A binder for this site on the transcriptional regulator MraZ, from the Bacteroidota/Chlorobiota group, had to cover a surface of aromatic and methionine side chains while accommodating the charged residues among them. Every structure and every conclusion about binding described here came from computational prediction, not measurement.

The target sequence was: MFNKIRRLTVVSSFKGSFNYTVDNKGRINIPAKMRKNLSPEANNAFVITRGFENCIFVYPNDEWMKREAEIGNLQQTNPKDRYFTRMMMQYATDAELDGQYRIVLPKELIQYANIENEVFILGAYDRIEIWNPNEYKKYLDSQQEDYLTVASKIFEKKD

The starting minibinder, of 63 residues, was: MLTDKERNQRMWRLMWRIVYLLSRIRLVRENNPPGDPAAQAEIADLKAQIEEALDEIFELPDQ

A model of the two together, with the target as the first chain:
């Protein structure tokens, strides 16, 4: 039973998506399946920030703290490290689930992700991602081209 | 010439690449004895990749 649960949990966390809407106060529900898979050490708290595609990253607080610890090890006297730290911390916002299991998206992140009404919420292993559905399709289309290029190079290496 | 959106997206891709590389350094340190030469060489390479990513952020063209 334990092995089946572990394998199913890992596979289930990274397949599929949820289509929700943003309400007029910028709130979205976090799916029950994702809440059920939170580490107790997250204490139902998250940090939300900019993703590396025009999307929103939602980290459980304990996962964010690991990244924050790594950022904190950078040399603050180094101007480039200081710039990196400021940018990472400036766009990170604490978020807690309300009584209806919702979080509030700041206007800055809604604008960054080009979110209008519909949102696409997906599990990305150690984080939740929130996308405008059209932006996610653009991402997938661009990765299909990159995937074909990478696959071609892999087969050539065997030669 | 990059648009503001394209420049910003490339910057954030590099920002998160740096976070990934920092995490990779931590894992190498945790999984190897102190002073292991192969681990030290890998860490030095990862640090060089971080420096390259930082340099690239500062060289992105403005709109």

Its first helix presented Trp12, Met15, Trp16 and Val19 to a region that included target Phe52, Phe84, Met87 and Met88, while its second helix met target Lys80, Tyr83 and Phe84. Each variant was made from, and compared with, the running best, initially this starting design.

In p.Lys5Arg/p.Arg13Tyr, both replacements fell in the first helix, where Lys5 had formed a salt bridge with target Glu135 and Arg13 had rested on target Phe52. Incorporating them was predicted to leave affinity about the same, and they were not kept. Arg5 preserved the bridge but approached the like charge of target Lys138, while Tyr13 only grazed Phe52. Close packing at position 13 therefore seemed dispensable.

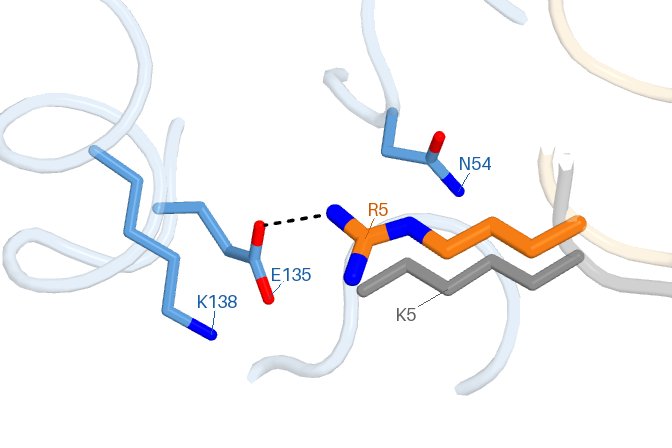
The p.Lys5Arg replacement is shown with the old side chain in gray, the new one in orange, and target Asn54, Glu135 and Lys138 in blue. Throughout, dashed lines are the polar contacts of just the one model drawn; the text goes by what most predictions agree on, which may be fewer bonds.

The p.Leu22Asn/p.Leu54Gln variant altered one leucine in each helix: Leu22 had touched target Glu70 and Leu74, and Leu54 target Lys80 and Phe84. It was modelled as a far worse binder than the running best and was discarded. The binder could not be placed with confidence, leaving its contacts unknown. The cost of burying polar amides in place of hydrocarbon was a plausible cause.

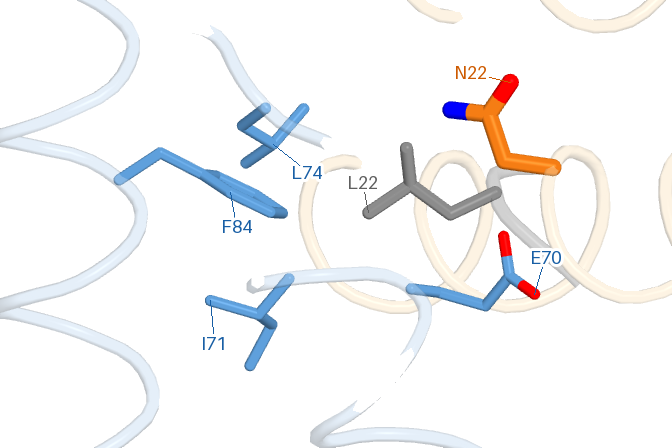
The p.Leu22Asn replacement is shown with target Glu70, Ile71, Leu74 and Phe84.

Neither residue replaced in p.Leu27Ile/p.Pro61Arg had made steady contact with the target. Predicted affinity improved, and this variant became the running best. Ile27 stayed out of the interface, but in the second helix Arg61 and Ile57 now lay against target Tyr83, while binder Met11 lost target Met87. Removing proline may have let the helix end settle against the tyrosine ring, although the two replacements were not tested separately.

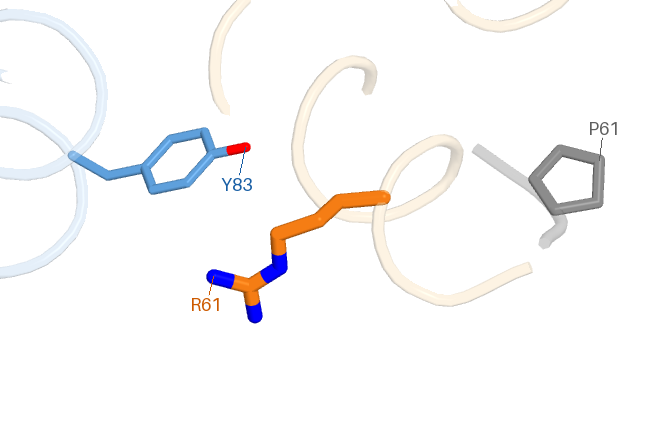
The p.Pro61Arg replacement is shown with target Tyr83, the old binder being laid onto the new pose.

Next, p.Ile18Val/p.Arg61Lys shortened side chains that had contacted target Phe84 and Tyr83, respectively. The computed verdict was stabilizing for binding, and both replacements were carried forward. Each new residue kept its aromatic partner, and binder Phe58 gained target Pro79. Binder Leu54 lost target Lys80, and binder Lys5 lost both its bridge to target Glu135 and its proximity to target Lys138. Smaller side chains perhaps allowed better seating, but the contacts offered no clear explanation.

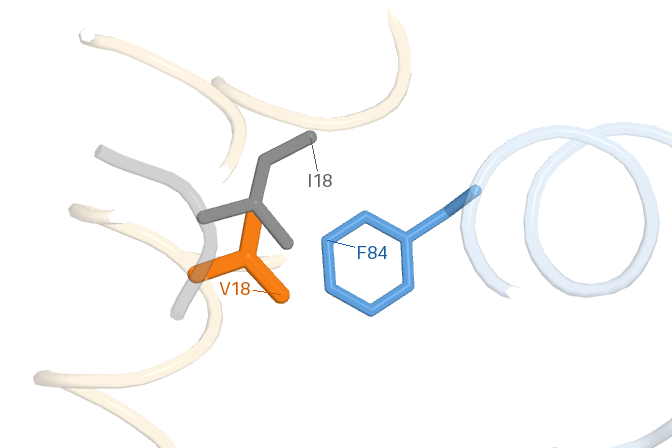
The p.Ile18Val replacement is shown with target Phe84.

Before p.Met15Leu/p.Phe58Trp, Met15 had lain against target Phe84, Met87 and Met88, and Phe58 against target Pro79, Lys80 and Tyr83. Incorporating the pair was predicted to boost affinity, making this the running best. Leu15 kept Phe84 and Met87, and Trp58 kept its predecessor's partners. Binder Trp12 regained target Tyr112, and binder Val19 and Leu22 now met target Phe84. A less flexible leucine, a broader aromatic ring, or both may have tightened the surrounding packing.

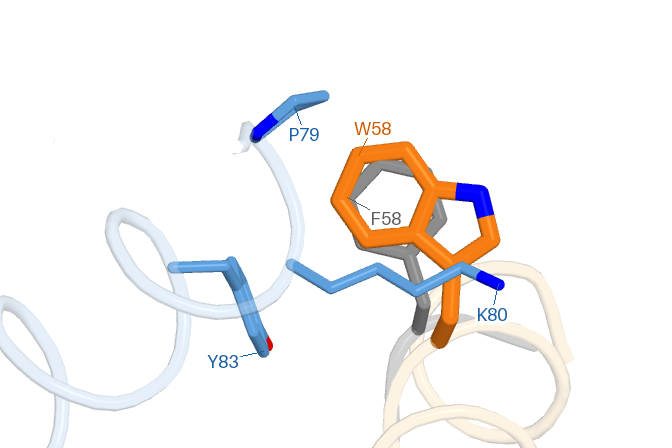
The p.Phe58Trp replacement is shown with target Pro79, Lys80 and Tyr83.

The p.Arg13Lys/p.Ser23Thr variant changed Arg13, which by now touched target Phe52 and paired with target Glu53, and Ser23, which hydrogen-bonded to target Glu70. It was predicted to be about as good a binder as the running best, which stayed in place. Lys13 kept Phe52 without the salt bridge, Thr23 kept the hydrogen bond, and binder Gln9 gained packing against target Asn54. These conservative replacements apparently preserved the chemistry that mattered.

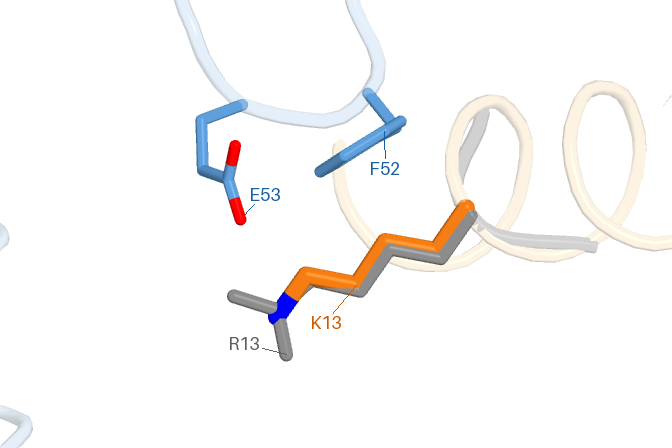
The p.Arg13Lys replacement is shown with target Phe52 and Glu53.

In the second helix, p.Leu54Glu/p.Trp58Gln replaced a leucine lying on target Phe84 and a tryptophan spanning target Pro79, Lys80 and Tyr83. Predicted affinity diminished greatly versus the running best, and the variant was dropped. No reliable binding arrangement emerged. Loss of nonpolar surface was a likely reason, possibly compounded by placing a carboxylate near target Asp81.

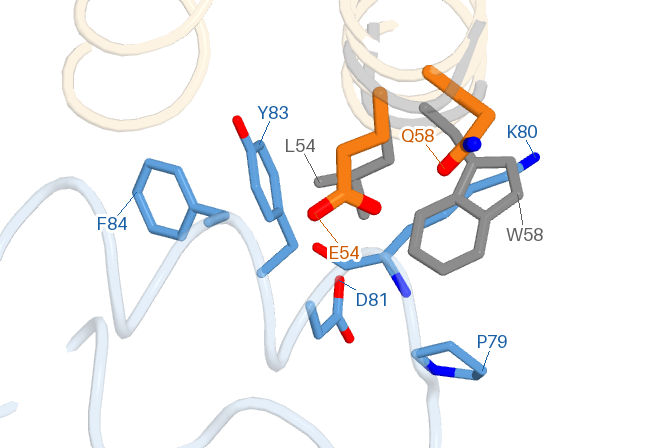
The p.Leu54Glu/p.Trp58Gln replacements are shown with target Pro79, Lys80, Asp81, Tyr83 and Phe84.

The p.Asp4Pro/p.Arg29Gln variant concerned two first-helix residues with no persistent target contact. The change was computed to be neutral for binding and was not retained. Neither new residue engaged the target. Proline was probably tolerated because position 4 lay near the start of the helix, where a backbone amide hydrogen is less needed.

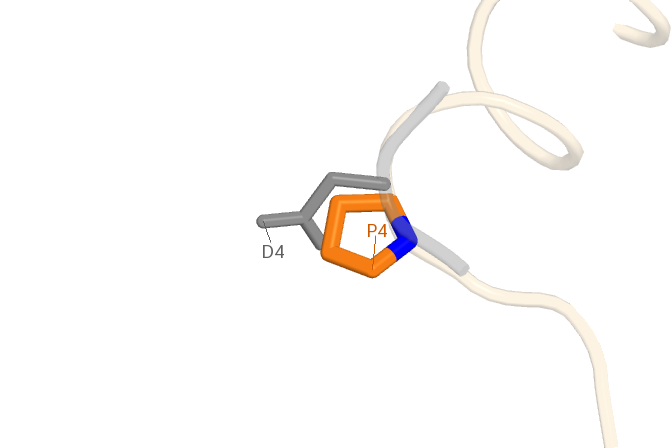
The p.Asp4Pro replacement is shown, with no target residue near enough to be drawn.

In p.Trp12Val/p.Ile57Met, the outgoing tryptophan had reached target Arg50, Met87, Met88, Tyr91 and Tyr112, and the isoleucine target Tyr83. Incorporating these replacements was expected to reduce affinity, so the running best stood. Val12 touched target Arg50, Phe52 and Tyr112 but neither methionine nor Tyr91, whereas Met57 spread across target Lys80, Tyr83 and Phe84. Binder Leu22 lost target Phe84, and binder Ser23 its hydrogen bond. The wider reach of Met57 seemingly could not make up for the missing indole.

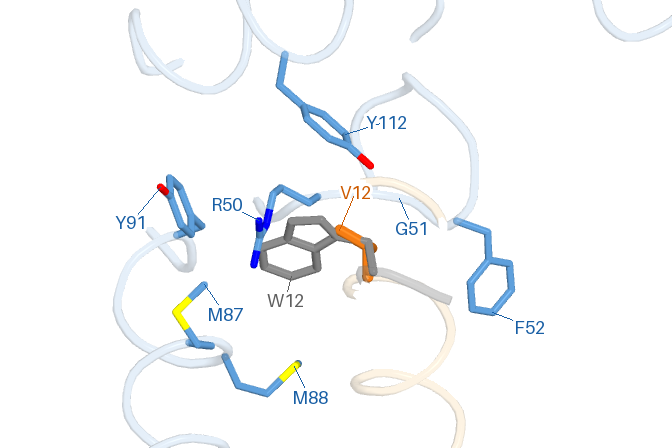
The p.Trp12Val replacement is shown with target Arg50, Phe52, Met87, Met88, Tyr91 and Tyr112.

The p.Leu15Phe/p.Lys61Leu variant replaced the leucine on target Phe84 and Met87 and the lysine on target Tyr83. It was modelled as a much poorer binder than the running best and was set aside. Phe15 added target Tyr83 and Met88, and Leu61 and binder Met11 both touched Tyr83. However, binder Trp12 lost target Met87 and Tyr112, and binder Leu22 lost target Phe84. The larger ring may have gained its contacts by displacing its neighbours.

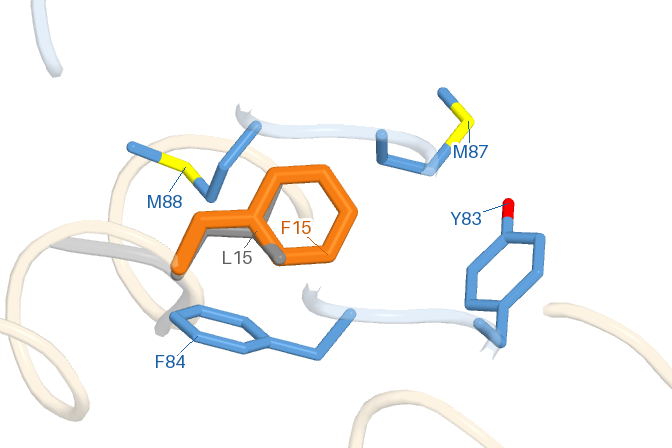
The p.Leu15Phe replacement is shown with target Tyr83, Phe84, Met87 and Met88.

With p.Lys5Glu/p.Glu59Ala, one charge was reversed and another removed. Lys5 had only brushed target Asn54 and Glu135, and Glu59 had lacked a steady partner. Predicted affinity was essentially retained, and the running best was unchanged. Glu5 still skimmed target Asn54 and Ala59 remained uninvolved, suggesting that neither original charge contributed much.

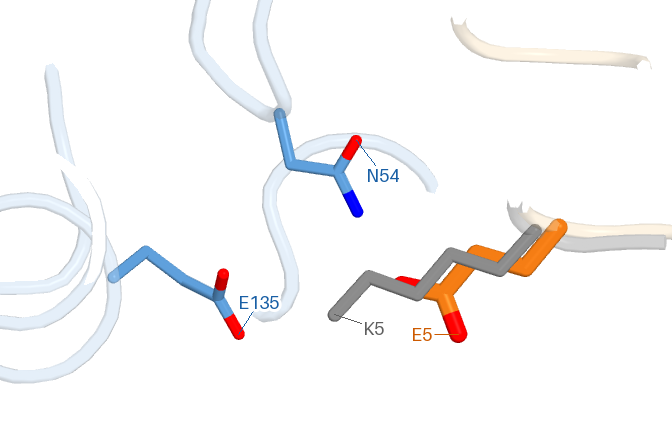
The p.Lys5Glu replacement is shown with target Asn54 and Glu135.

In p.Arg13His/p.Trp16Phe, the arginine had engaged target Phe52 and Glu53, while the tryptophan had nestled among target Thr49, Phe52, Phe57, Tyr59 and Met88 and hydrogen-bonded to the backbone of target Arg50. The computed verdict was strongly destabilizing for binding, and the pair was rejected. His13 made no steady contact. Phe16 kept the packing partners but, lacking the indole nitrogen, lost the hydrogen bond, and binder Trp12, Leu22 and Ser23 also lost contacts. Since position 13 had tolerated tyrosine and lysine, position 16 was the likelier cause, though it was not isolated.

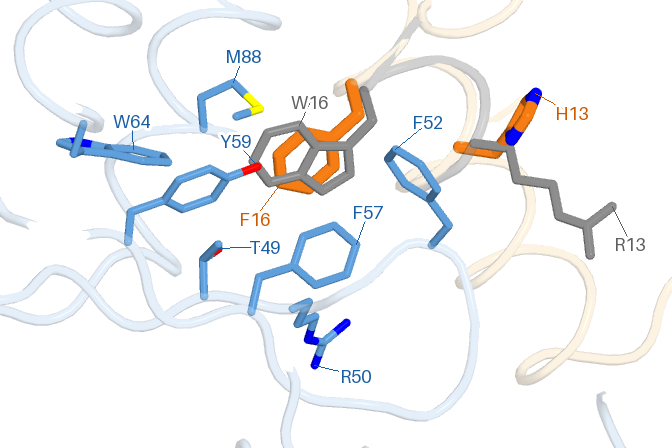
The p.Arg13His/p.Trp16Phe replacements are shown with target Thr49, Arg50, Phe52, Phe57, Tyr59, Trp64 and Met88.

The p.Leu15Asp/p.Lys61Leu variant again replaced the residues that touched target Phe84 and Met87 and target Tyr83, respectively. Incorporating this pair was predicted to reduce affinity sharply, and it was not adopted. The modelled complex was too uncertain for contacts to be assigned. Aspartate would probably have had to shed water against a nonpolar surface offering no countercharge, although Leu61 could also have contributed.

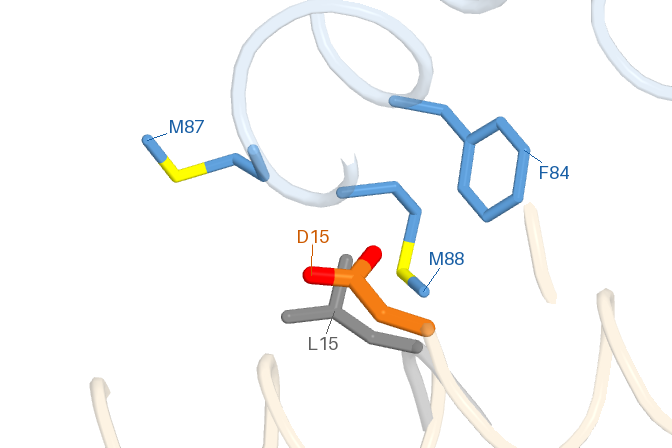
The p.Leu15Asp replacement is shown with target Phe84, Met87 and Met88.

In p.Lys5His/p.Arg26Pro, the lysine had lightly touched target Asn54 and Glu135, and the arginine had lain along target Glu70 in a salt bridge. The variant was predicted to bind about as well as the running best and did not displace it. His5 grazed target Asn54, and Pro26 still touched Glu70, but the bridge and the hydrogen bond from binder Ser23 were gone. These polar interactions may have added little, though the contacts did not explain the tolerance of proline within a helix.

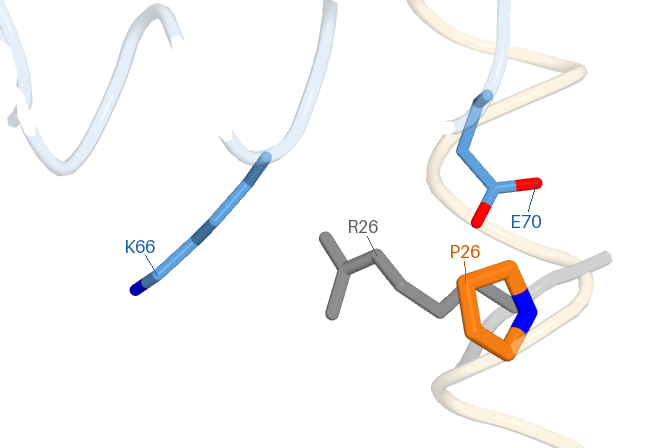
The p.Arg26Pro replacement is shown with target Lys66 and Glu70.

The p.Gln9His/p.Lys61Val variant removed a glutamine hydrogen-bonded to target Asn54 and the lysine beside target Tyr83. Computed affinity diminished versus the running best, which was kept. His9 lay against target Glu53 instead, Val61 and binder Met11 touched Tyr83, and binder Arg26 reached target Lys66. Either the lost hydrogen bond or the short, branched valine, which suits helices poorly, could have been responsible.

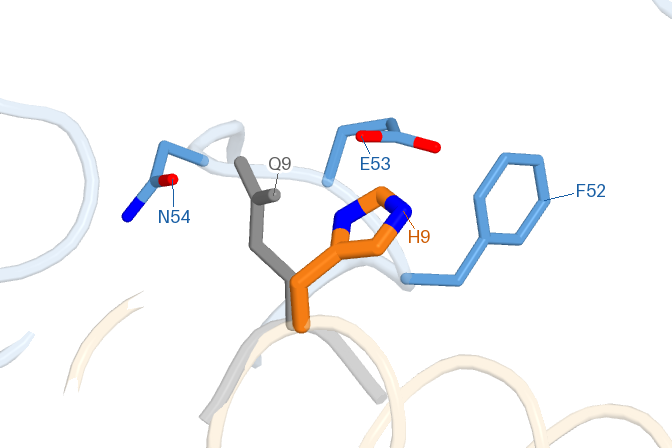
The p.Gln9His replacement is shown with target Phe52, Glu53 and Asn54.

Both leucines replaced in p.Leu15Phe/p.Leu22Ile had contacted target Phe84, with Leu15 also meeting target Met87 and Leu22 target Glu70, Ile71 and Leu74. The change was predicted to be strongly destabilizing for binding and was not carried forward. Phe15 again added target Tyr83 and Met88, while Ile22 lost Ile71 and Phe84. As before, binder Met11 gained Tyr83 and binder Trp12 lost Met87. This recurrence alongside a different second replacement strengthened the inference that phenylalanine crowded position 15.

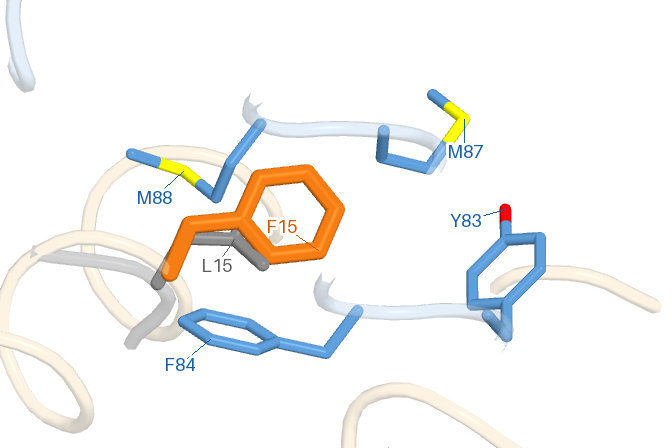
The p.Leu15Phe replacement in this variant is shown with target Tyr83, Phe84, Met87 and Met88.

The overall best design thus carried p.Met15Leu/p.Ile18Val/p.Leu27Ile/p.Phe58Trp/p.Pro61Lys. It was predicted to bind far better than the starting design, through a confidently modelled interface.

Its sequence was: MLTDKERNQRMWRLLWRVVYLLSRIRIVRENNPPGDPAAQAEIADLKAQIEEALDEIWELKDQ

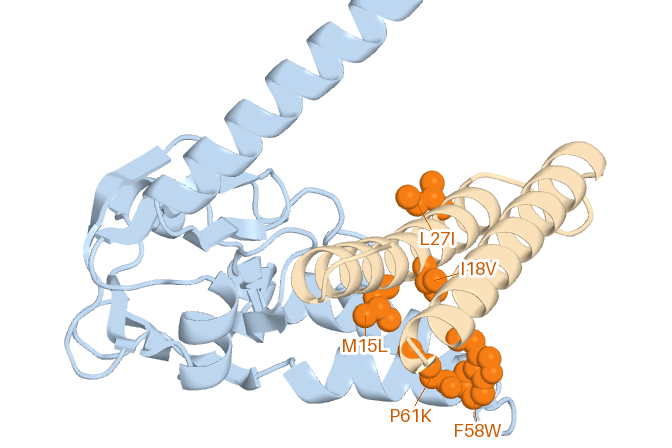
The whole final complex is shown with the target in pale blue, the binder in pale orange, and side chains differing from the start as orange spheres.

Taken together, the predictions favored a first helix anchored by two tryptophans: Trp12 for its reach across target Met87, Met88, Tyr91 and Tyr112, and Trp16 for aromatic packing combined with a hydrogen bond to the target backbone. Around target Phe84 they favored modest aliphatic side chains, namely binder Leu15, Val18, Val19, Leu22 and Leu54. Against target Tyr83, the preferred arrangement was binder Ile57, a broad ring at 58 and a long, positively charged residue at 61. Binder Asp55 paired with target Lys80 but was never varied, and the hydrogen bond from binder Gln9 was possibly worth preserving, whereas the charges at binder positions 4, 5, 13, 26, 29 and 59 appeared negotiable.

Because replacements always came in pairs, these individual preferences remained inferences. Within that limit, the predictions argued against shrinking either anchoring tryptophan, putting phenylalanine at position 15, or introducing polar or charged side chains at positions 15, 22, 54 and 58.